Designing a minibinder against Xenopus laevis baculoviral IAP repeat-containing protein 5.1-A

The starting design is a helical binder of 94 residues: SLEREALDLSIKILRGEASEGDFERFFELSRRLADSARARRYARRDEKLYRHARSTGAFEKVLPILALVLFLTAIYLAFARIAKDPDAPPEIFN

It faces a long helical stretch of the target, baculoviral IAP repeat-containing protein 5.1-A: MYSAKNRFVQAVQRLQDFKNMYDYDARLATFADWPFTENCKCTPESMAKAGFVHCPTENEPDVACCFFCLKELEGWEPDDDPWTEHSKRSANCGFLSLTKCVNDLTMEGFLRLEGDRIKSFYRKFSTVVLQYVEEEMTAATKRLLEYFSNQHHCSIDLDH

Predicted starting complex, target first:
Amino acid sequence: MYSAKNRFVQAVQRLQDFKNMYDYDARLATFADWPFTENCKCTPESMAKAGFVHCPTENEPDVACCFFCLKELEGWEPDDDPWTEHSKRSANCGFLSLTKCVNDLTMEGFLRLEGDRIKSFYRKFSTVVLQYVEEEMTAATKRLLEYFSNQHHCSIDLDH
Amino acid sequence: SLEREALDLSIKILRGEASEGDFERFFELSRRLADSARARRYARRDEKLYRHARSTGAFEKVLPILALVLFLTAIYLAFARIAKDPDAPPEIFN
Repeated sequence: MYSAKNRFVQAVQRLQDFKNMYDYDARLATFADWPFTENCKCTPESMAKAGFVHCPTENEPDVACCFFCLKELEGWEPDDDPWTEHSKRSANCGFLSLTKCVNDLTMEGFLRLEGDRIKSFYRKFSTVVLQYVEEEMTAATKRLLEYFSNQHHCSIDLDH
Repeated sequence: SLEREALDLSIKILRGEASEGDFERFFELSRRLADSARARRYARRDEKLYRHARSTGAFEKVLPILALVLFLTAIYLAFARIAKDPDAPPEIFN
């Protein structure tokens, strides 16, 4: 219950906060406390170039999220290349597919791009709701079956 | 839309205001909206739970829990369609 509600609120907050993250310098600024700065491929600059923003928690200082497709990655190693890791885990990310700077897009091109970002949110939000709903359905069905079982009635087969 | 009608019926069921015809309509809509094996399993489960509750005399005692299950199914059916993405962009690689 609480974890799914938290994921919903977090997703909405990210949609709103991330509209400014088309700007490289805005993404770079989020990595002030990023743990990998020297002798590594996953520098703040490389992370920002790959579309990531830093999204740390108290227990997970290396969580990064793509501002566009919302893919979250953690467990970074110094030799991880941010672009390669992003493209392996989110091959359809529209940000990685860009061949121009965002500032060089026509108005139609930018509106199409922003539409795709909103579609990514839409899909992820719906998935979060489905996960929550399935958890609650399972719990409620279990309570109902326990009630039937305690009444010395015939067993019920929900799978057939 | 059919999704909206199913949701409205599920709320009526939650309020304890639903007739037997309202339950029948809800189950019909659930079968029509279910477009995956998982969704069809939930729709069948709901009908079985309802039928069992009616046949055992437990219906009035379990109605609040049963109504919750049906409401969650209505939400599932509405969002399962949204979560499918027929407009996903083609994979583009260089």

Binder helix 4 runs along the target from Y147 to Y122, laying mostly nonpolar side chains against it. Helix 3 sits alongside, with R38 and Y42 reaching target E134 and R45 reaching T141. Below, residues numbered above 100 are the target's and the rest are the binder's. All structures and binding outcomes here are computed predictions, with no affinity measurements behind them. Each candidate is compared with the working design, the best so far.

1. Problem: What does T56H + I92T do to the starting design? Solution: Predicted binding is essentially unchanged, and neither mutation is kept. In helix 3, H56 gains contact and a backbone hydrogen bond with target H153, to no evident benefit. Position 92, in helix 5, has no lasting target contact either way.

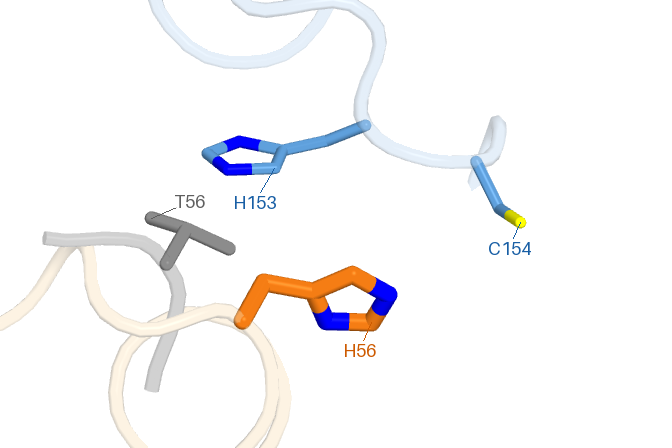
T56H near target H153 and C154, with the old side chain gray, the new one orange and target residues blue. Throughout, dashed lines are the polar contacts of just the one model drawn; the text follows the consensus of the predictions, so the two can differ.

2. Problem: How does P89M, in helix 5, fare? Solution: It is predicted to improve binding and joins the working design. Proline only grazes the target, whereas the longer, flexible methionine rests against I118 and Y122, plausibly burying nonpolar surface. The binder also shifts, and F79 trades target F125 and S126 for contact and a backbone hydrogen bond with Y122.

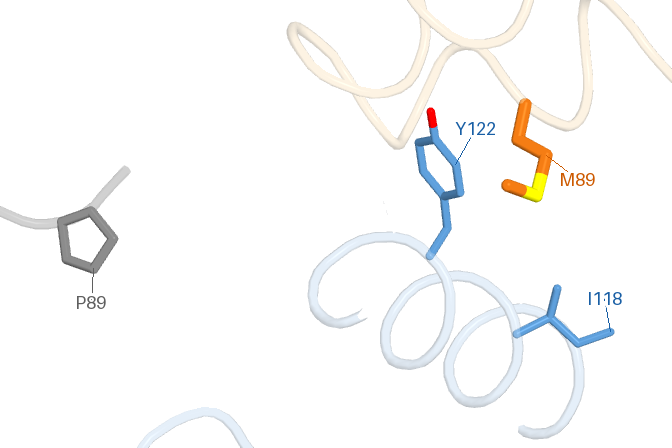
P89M with target I118 and Y122, the old binder overlaid on the new pose.

3. Problem: What follows from D46N + K61P? Solution: This candidate is predicted to bind more weakly and is dropped. Position 46 has no stable target contact before or after. In helix 4, K61 lies against target Y147, which proline scarcely reaches, and F79 loses Y122. Proline may strain the helix, but the two mutations share this result.

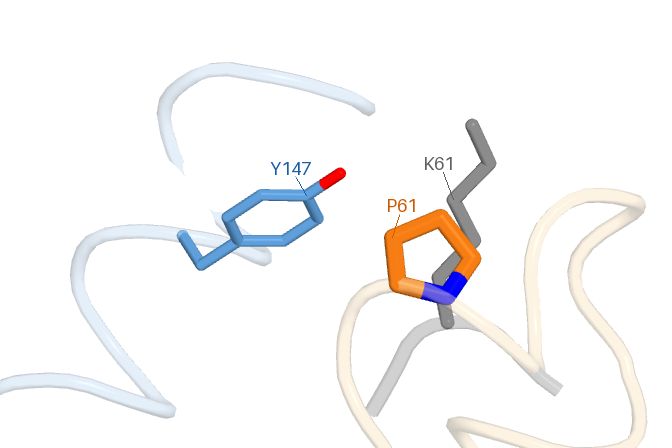
K61P beside target Y147.

4. Problem: What about D46N alone? Solution: It is predicted to impair binding and is not kept, so the previous loss need not come from proline. Neither side chain at this helix 3 position holds the target, and direct contacts leave the result unexplained. F79 again leaves Y122, hinting at an indirect effect on the pose.

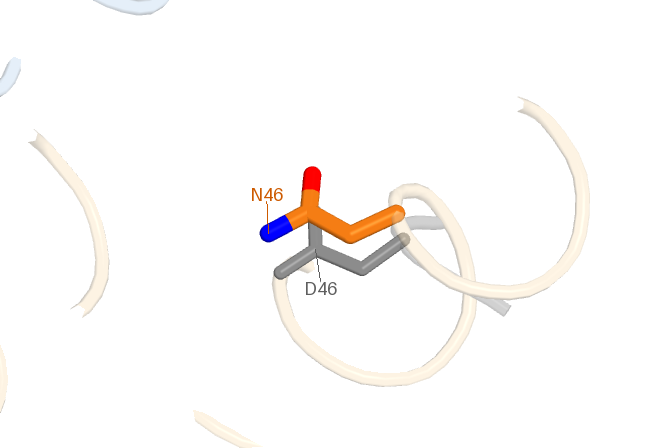
D46N, with no target residue close enough to draw.

5. Problem: How does Y76W + A83K, in helix 4, compare? Solution: The pair is predicted to bind more tightly, and both mutations are carried forward. W76 keeps tyrosine's contacts with target L130, V133, E134 and M137, and hydrogen-bonds to E134 as Y42 stops doing so. K83 retains alanine's contact with Y122, adds S126 and hydrogen-bonds to T127. Either or both could supply the gain.

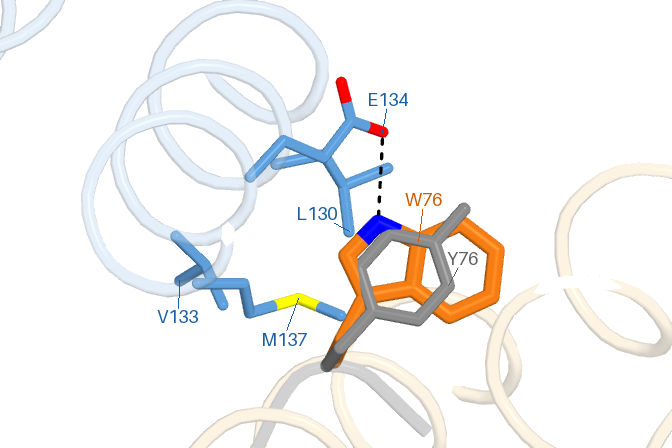
Y76W among target L130, V133, E134 and M137.

6. Problem: What happens with L49M + T56P, in helix 3? Solution: Binding is predicted to be far weaker, and the candidate is discarded. Beforehand, L49 touches target L144 and T56 has no regular partner. The variant cannot be placed reliably, so its contacts are unknown. Proline might disrupt the helix, though methionine cannot be cleared.

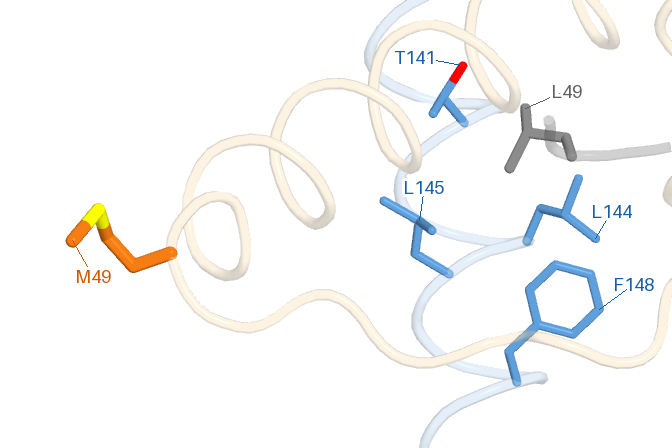
L49M near target T141, L144, L145 and F148, overlaid on the earlier pose.

7. Problem: What is the effect of K83L? Solution: The mutation is predicted to impair binding, so lysine stays. Leucine meets target R123 and S126 but gives up Y122 and the hydrogen bond to T127, while F79 also loses Y122. This partly polar patch seems to suit a side chain with a polar tip.

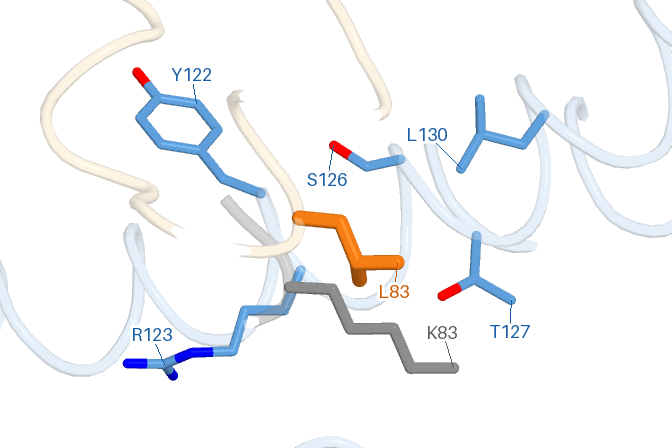
K83L amid target Y122, R123, S126, T127 and L130.

8. Problem: How does D87A, in helix 5, turn out? Solution: Weaker binding is predicted, and aspartate is retained. D87 forms a salt bridge with target K119, while the small, uncharged alanine makes no lasting contact. With no other contact changes evident, the lost charge pair is the likely cause.

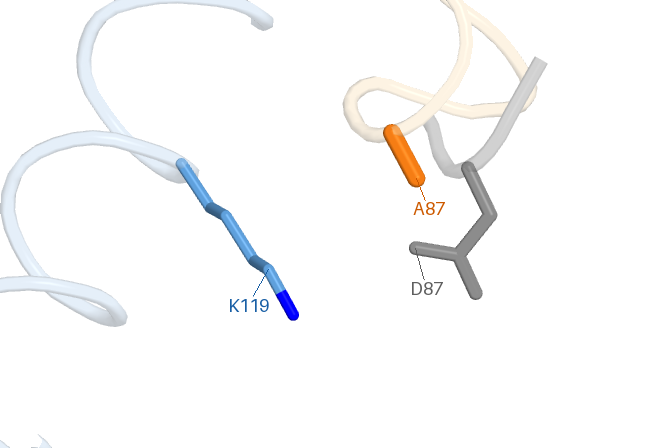
D87A opposite target K119.

9. Problem: What does R38N + F79V do? Solution: It is predicted to impair binding severely and is rejected. Asparagine, shorter and neutral, loses R38's salt bridge with target E134. V79 sits against S126, V129 and L130 without phenylalanine's hold on Y122, and I82 loses Y122 too. Two separate parts of the interface change, so the blame cannot be divided.

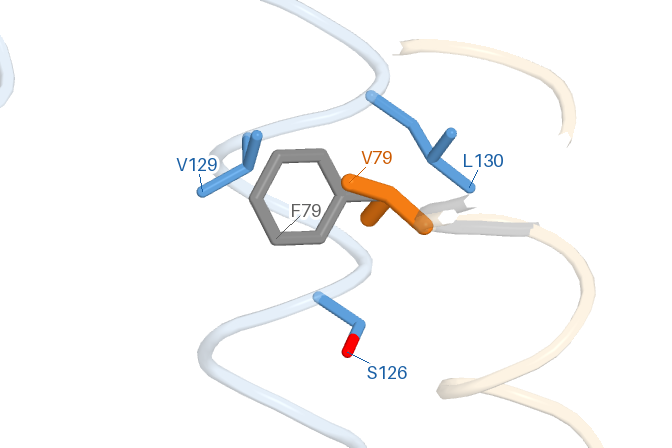
F79V with target S126, V129 and L130, the old binder overlaid on the new pose.

10. Problem: What comes of Y42R, in helix 3? Solution: The candidate is predicted to bind more weakly and is set aside. Tyrosine lies against target E134 and M137. Arginine keeps M137 and hydrogen-bonds to T141, but forms no salt bridge with E134. F79 and I82 both leave Y122, suggesting that the flat ring helps seat the binder.

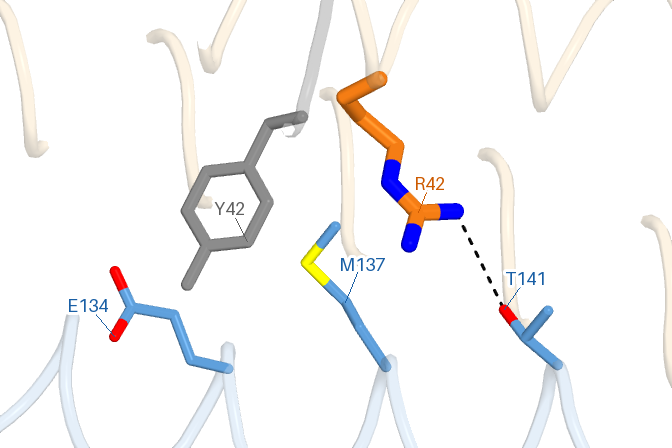
Y42R near target E134, M137 and T141.

11. Problem: How does F79W compare? Solution: Much weaker binding is predicted, so phenylalanine remains. Tryptophan touches target F125, S126, V129 and L130 but not Y122, and K83 loses both Y122 and its hydrogen bond to T127. The larger ring apparently reseats this end of helix 4. Like valine, it fails to reproduce phenylalanine's fit.

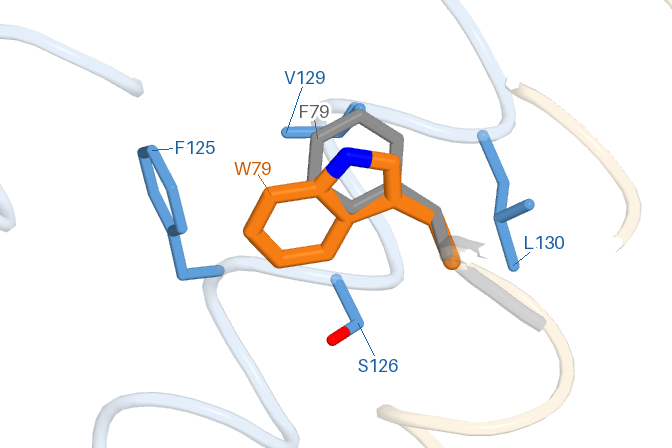
F79W with target F125, S126, V129 and L130, the old binder overlaid on the new pose.

12. Problem: What happens with K83M? Solution: This mutation is predicted to impair binding sharply and is not adopted. Methionine touches only target L130, abandoning Y122, S126 and T127, and F79 loses its backbone hydrogen bond. Methionine and leucine both lack lysine's amino group, which points to its importance, although that does not explain why methionine costs more.

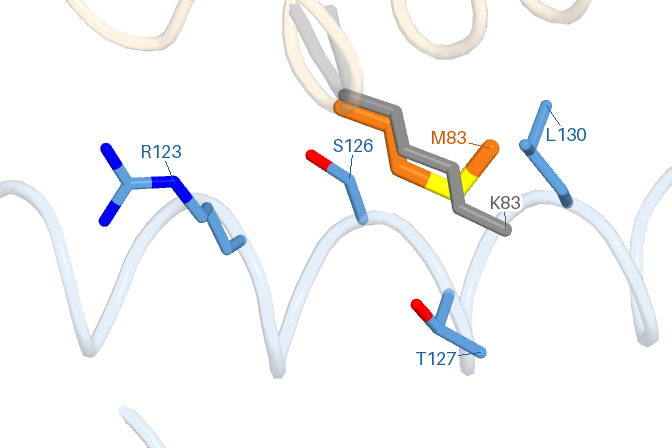
K83M near target R123, S126, T127 and L130, the old binder overlaid on the new pose.

13. Problem: How does R45Q + L72H fare? Solution: The pair is predicted to bind far more weakly and is dropped. Q45 exchanges arginine's hydrogen bond to target T141 for contact with L158. In mid-helix 4, H72 keeps leucine's contacts with E136 and M137 and adds V133, while F79 and K83 lose Y122. A polar ring may sit poorly between V133 and M137.

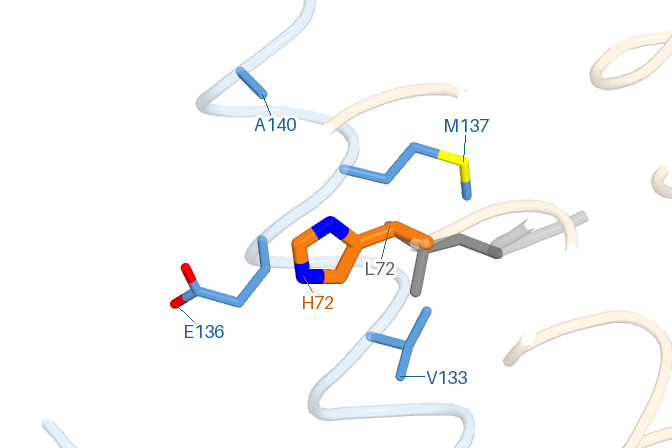
L72H among target V133, E136, M137 and A140.

14. Problem: And R45Q by itself? Solution: It is predicted to leave binding about the same, and the working design stands. Glutamine again swaps T141 for L158, while H52 gains a hydrogen bond to the backbone of target C154. Arginine's bond thus looks dispensable, implicating L72H, alone or in combination, in the previous loss.

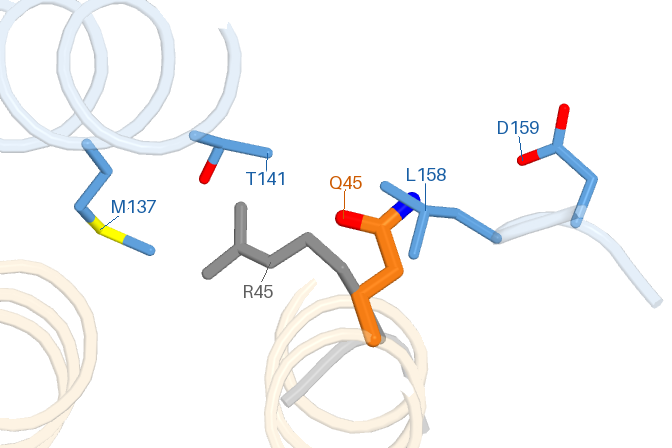
R45Q near target M137, T141, L158 and D159.

15. Problem: What does A58F + A80E do in helix 4? Solution: Predicted binding falls steeply, and both alanines stay. A58 only brushes target Y147, F148 and Q151, as A80 does Y122 and L130. No dependable pose emerges for the variant. Crowding by the ring or burial of the new charge could be responsible, but neither is established.

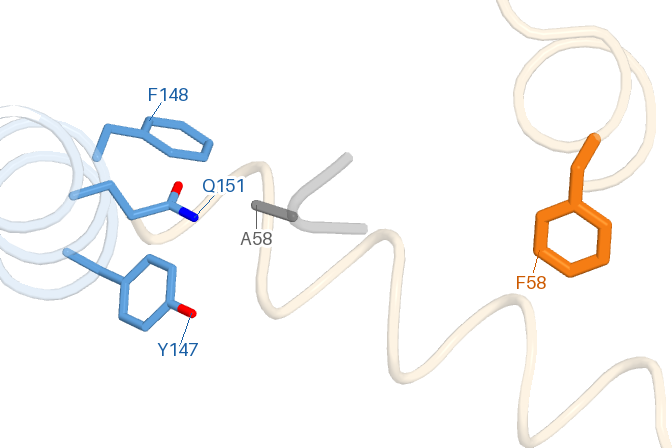
A58F near target Y147, F148 and Q151, overlaid on the earlier pose.

16. Problem: What results from K61W + V69S, also in helix 4? Solution: The candidate is predicted to bind more weakly and is not kept. W61 meets target Y147, as lysine does. Small, polar S69 all but loses valine's contact with A140, while L68 loses A140 and L66 loses L144. Looser central packing is a plausible cause, though neither mutation is tested alone.

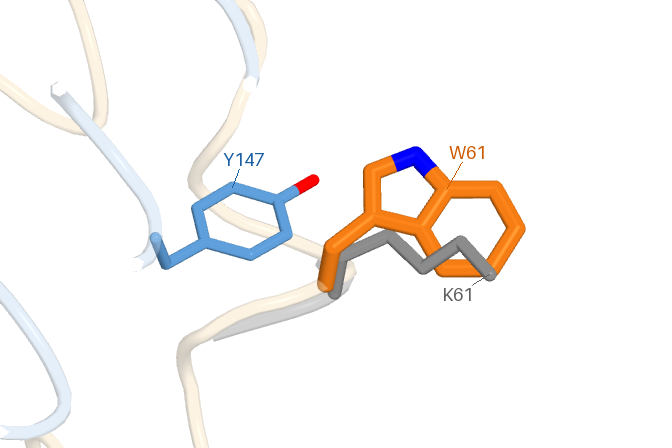
K61W beside target Y147, the old binder overlaid on the new pose.

The best design overall carries Y76W + A83K + P89M. It is predicted to bind far more tightly than the start, with a confidently modelled interface.

Final sequence: SLEREALDLSIKILRGEASEGDFERFFELSRRLADSARARRYARRDEKLYRHARSTGAFEKVLPILALVLFLTAIWLAFARIKKDPDAMPEIFN

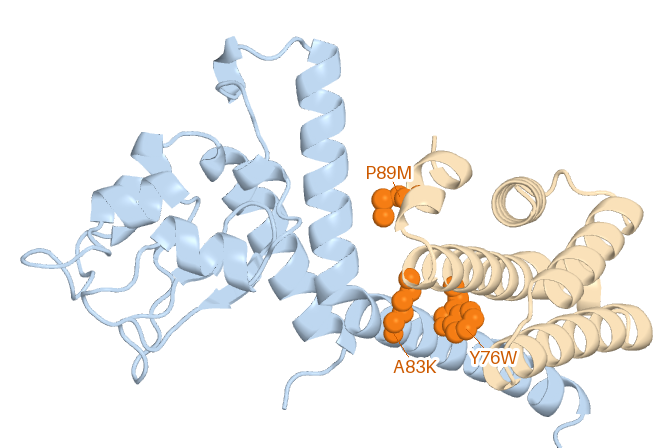
The whole final complex, target pale blue and binder pale orange, with side chains that differ from the start as orange spheres.

For this target, the predictions favor a nonpolar strip along its helix. L49, V62, I65 and L66 meet target L144, L68 and V69 meet A140, and L72 and the aromatic Y42 and W76 gather around M137. At one end, phenylalanine at 79 and methionine at 89 engage Y122, a target residue that F79 loses in many weaker candidates. Polar groups are favored where they have partners: acidic D87 with target K119, the tip of K83 with T127 and, less certainly, basic R38 with E134.

The predictions argue against nonpolar replacements at 83, a larger ring at 79, arginine at 42 and neutralizing D87 or even the noncontacting D46. Evidence from paired mutations also cautions against prolines in the contacting helices, polar residues at 69 or 72, and enlarging A58 or A80. They favor preserving the overall fit, since an added contact does not by itself improve predicted binding.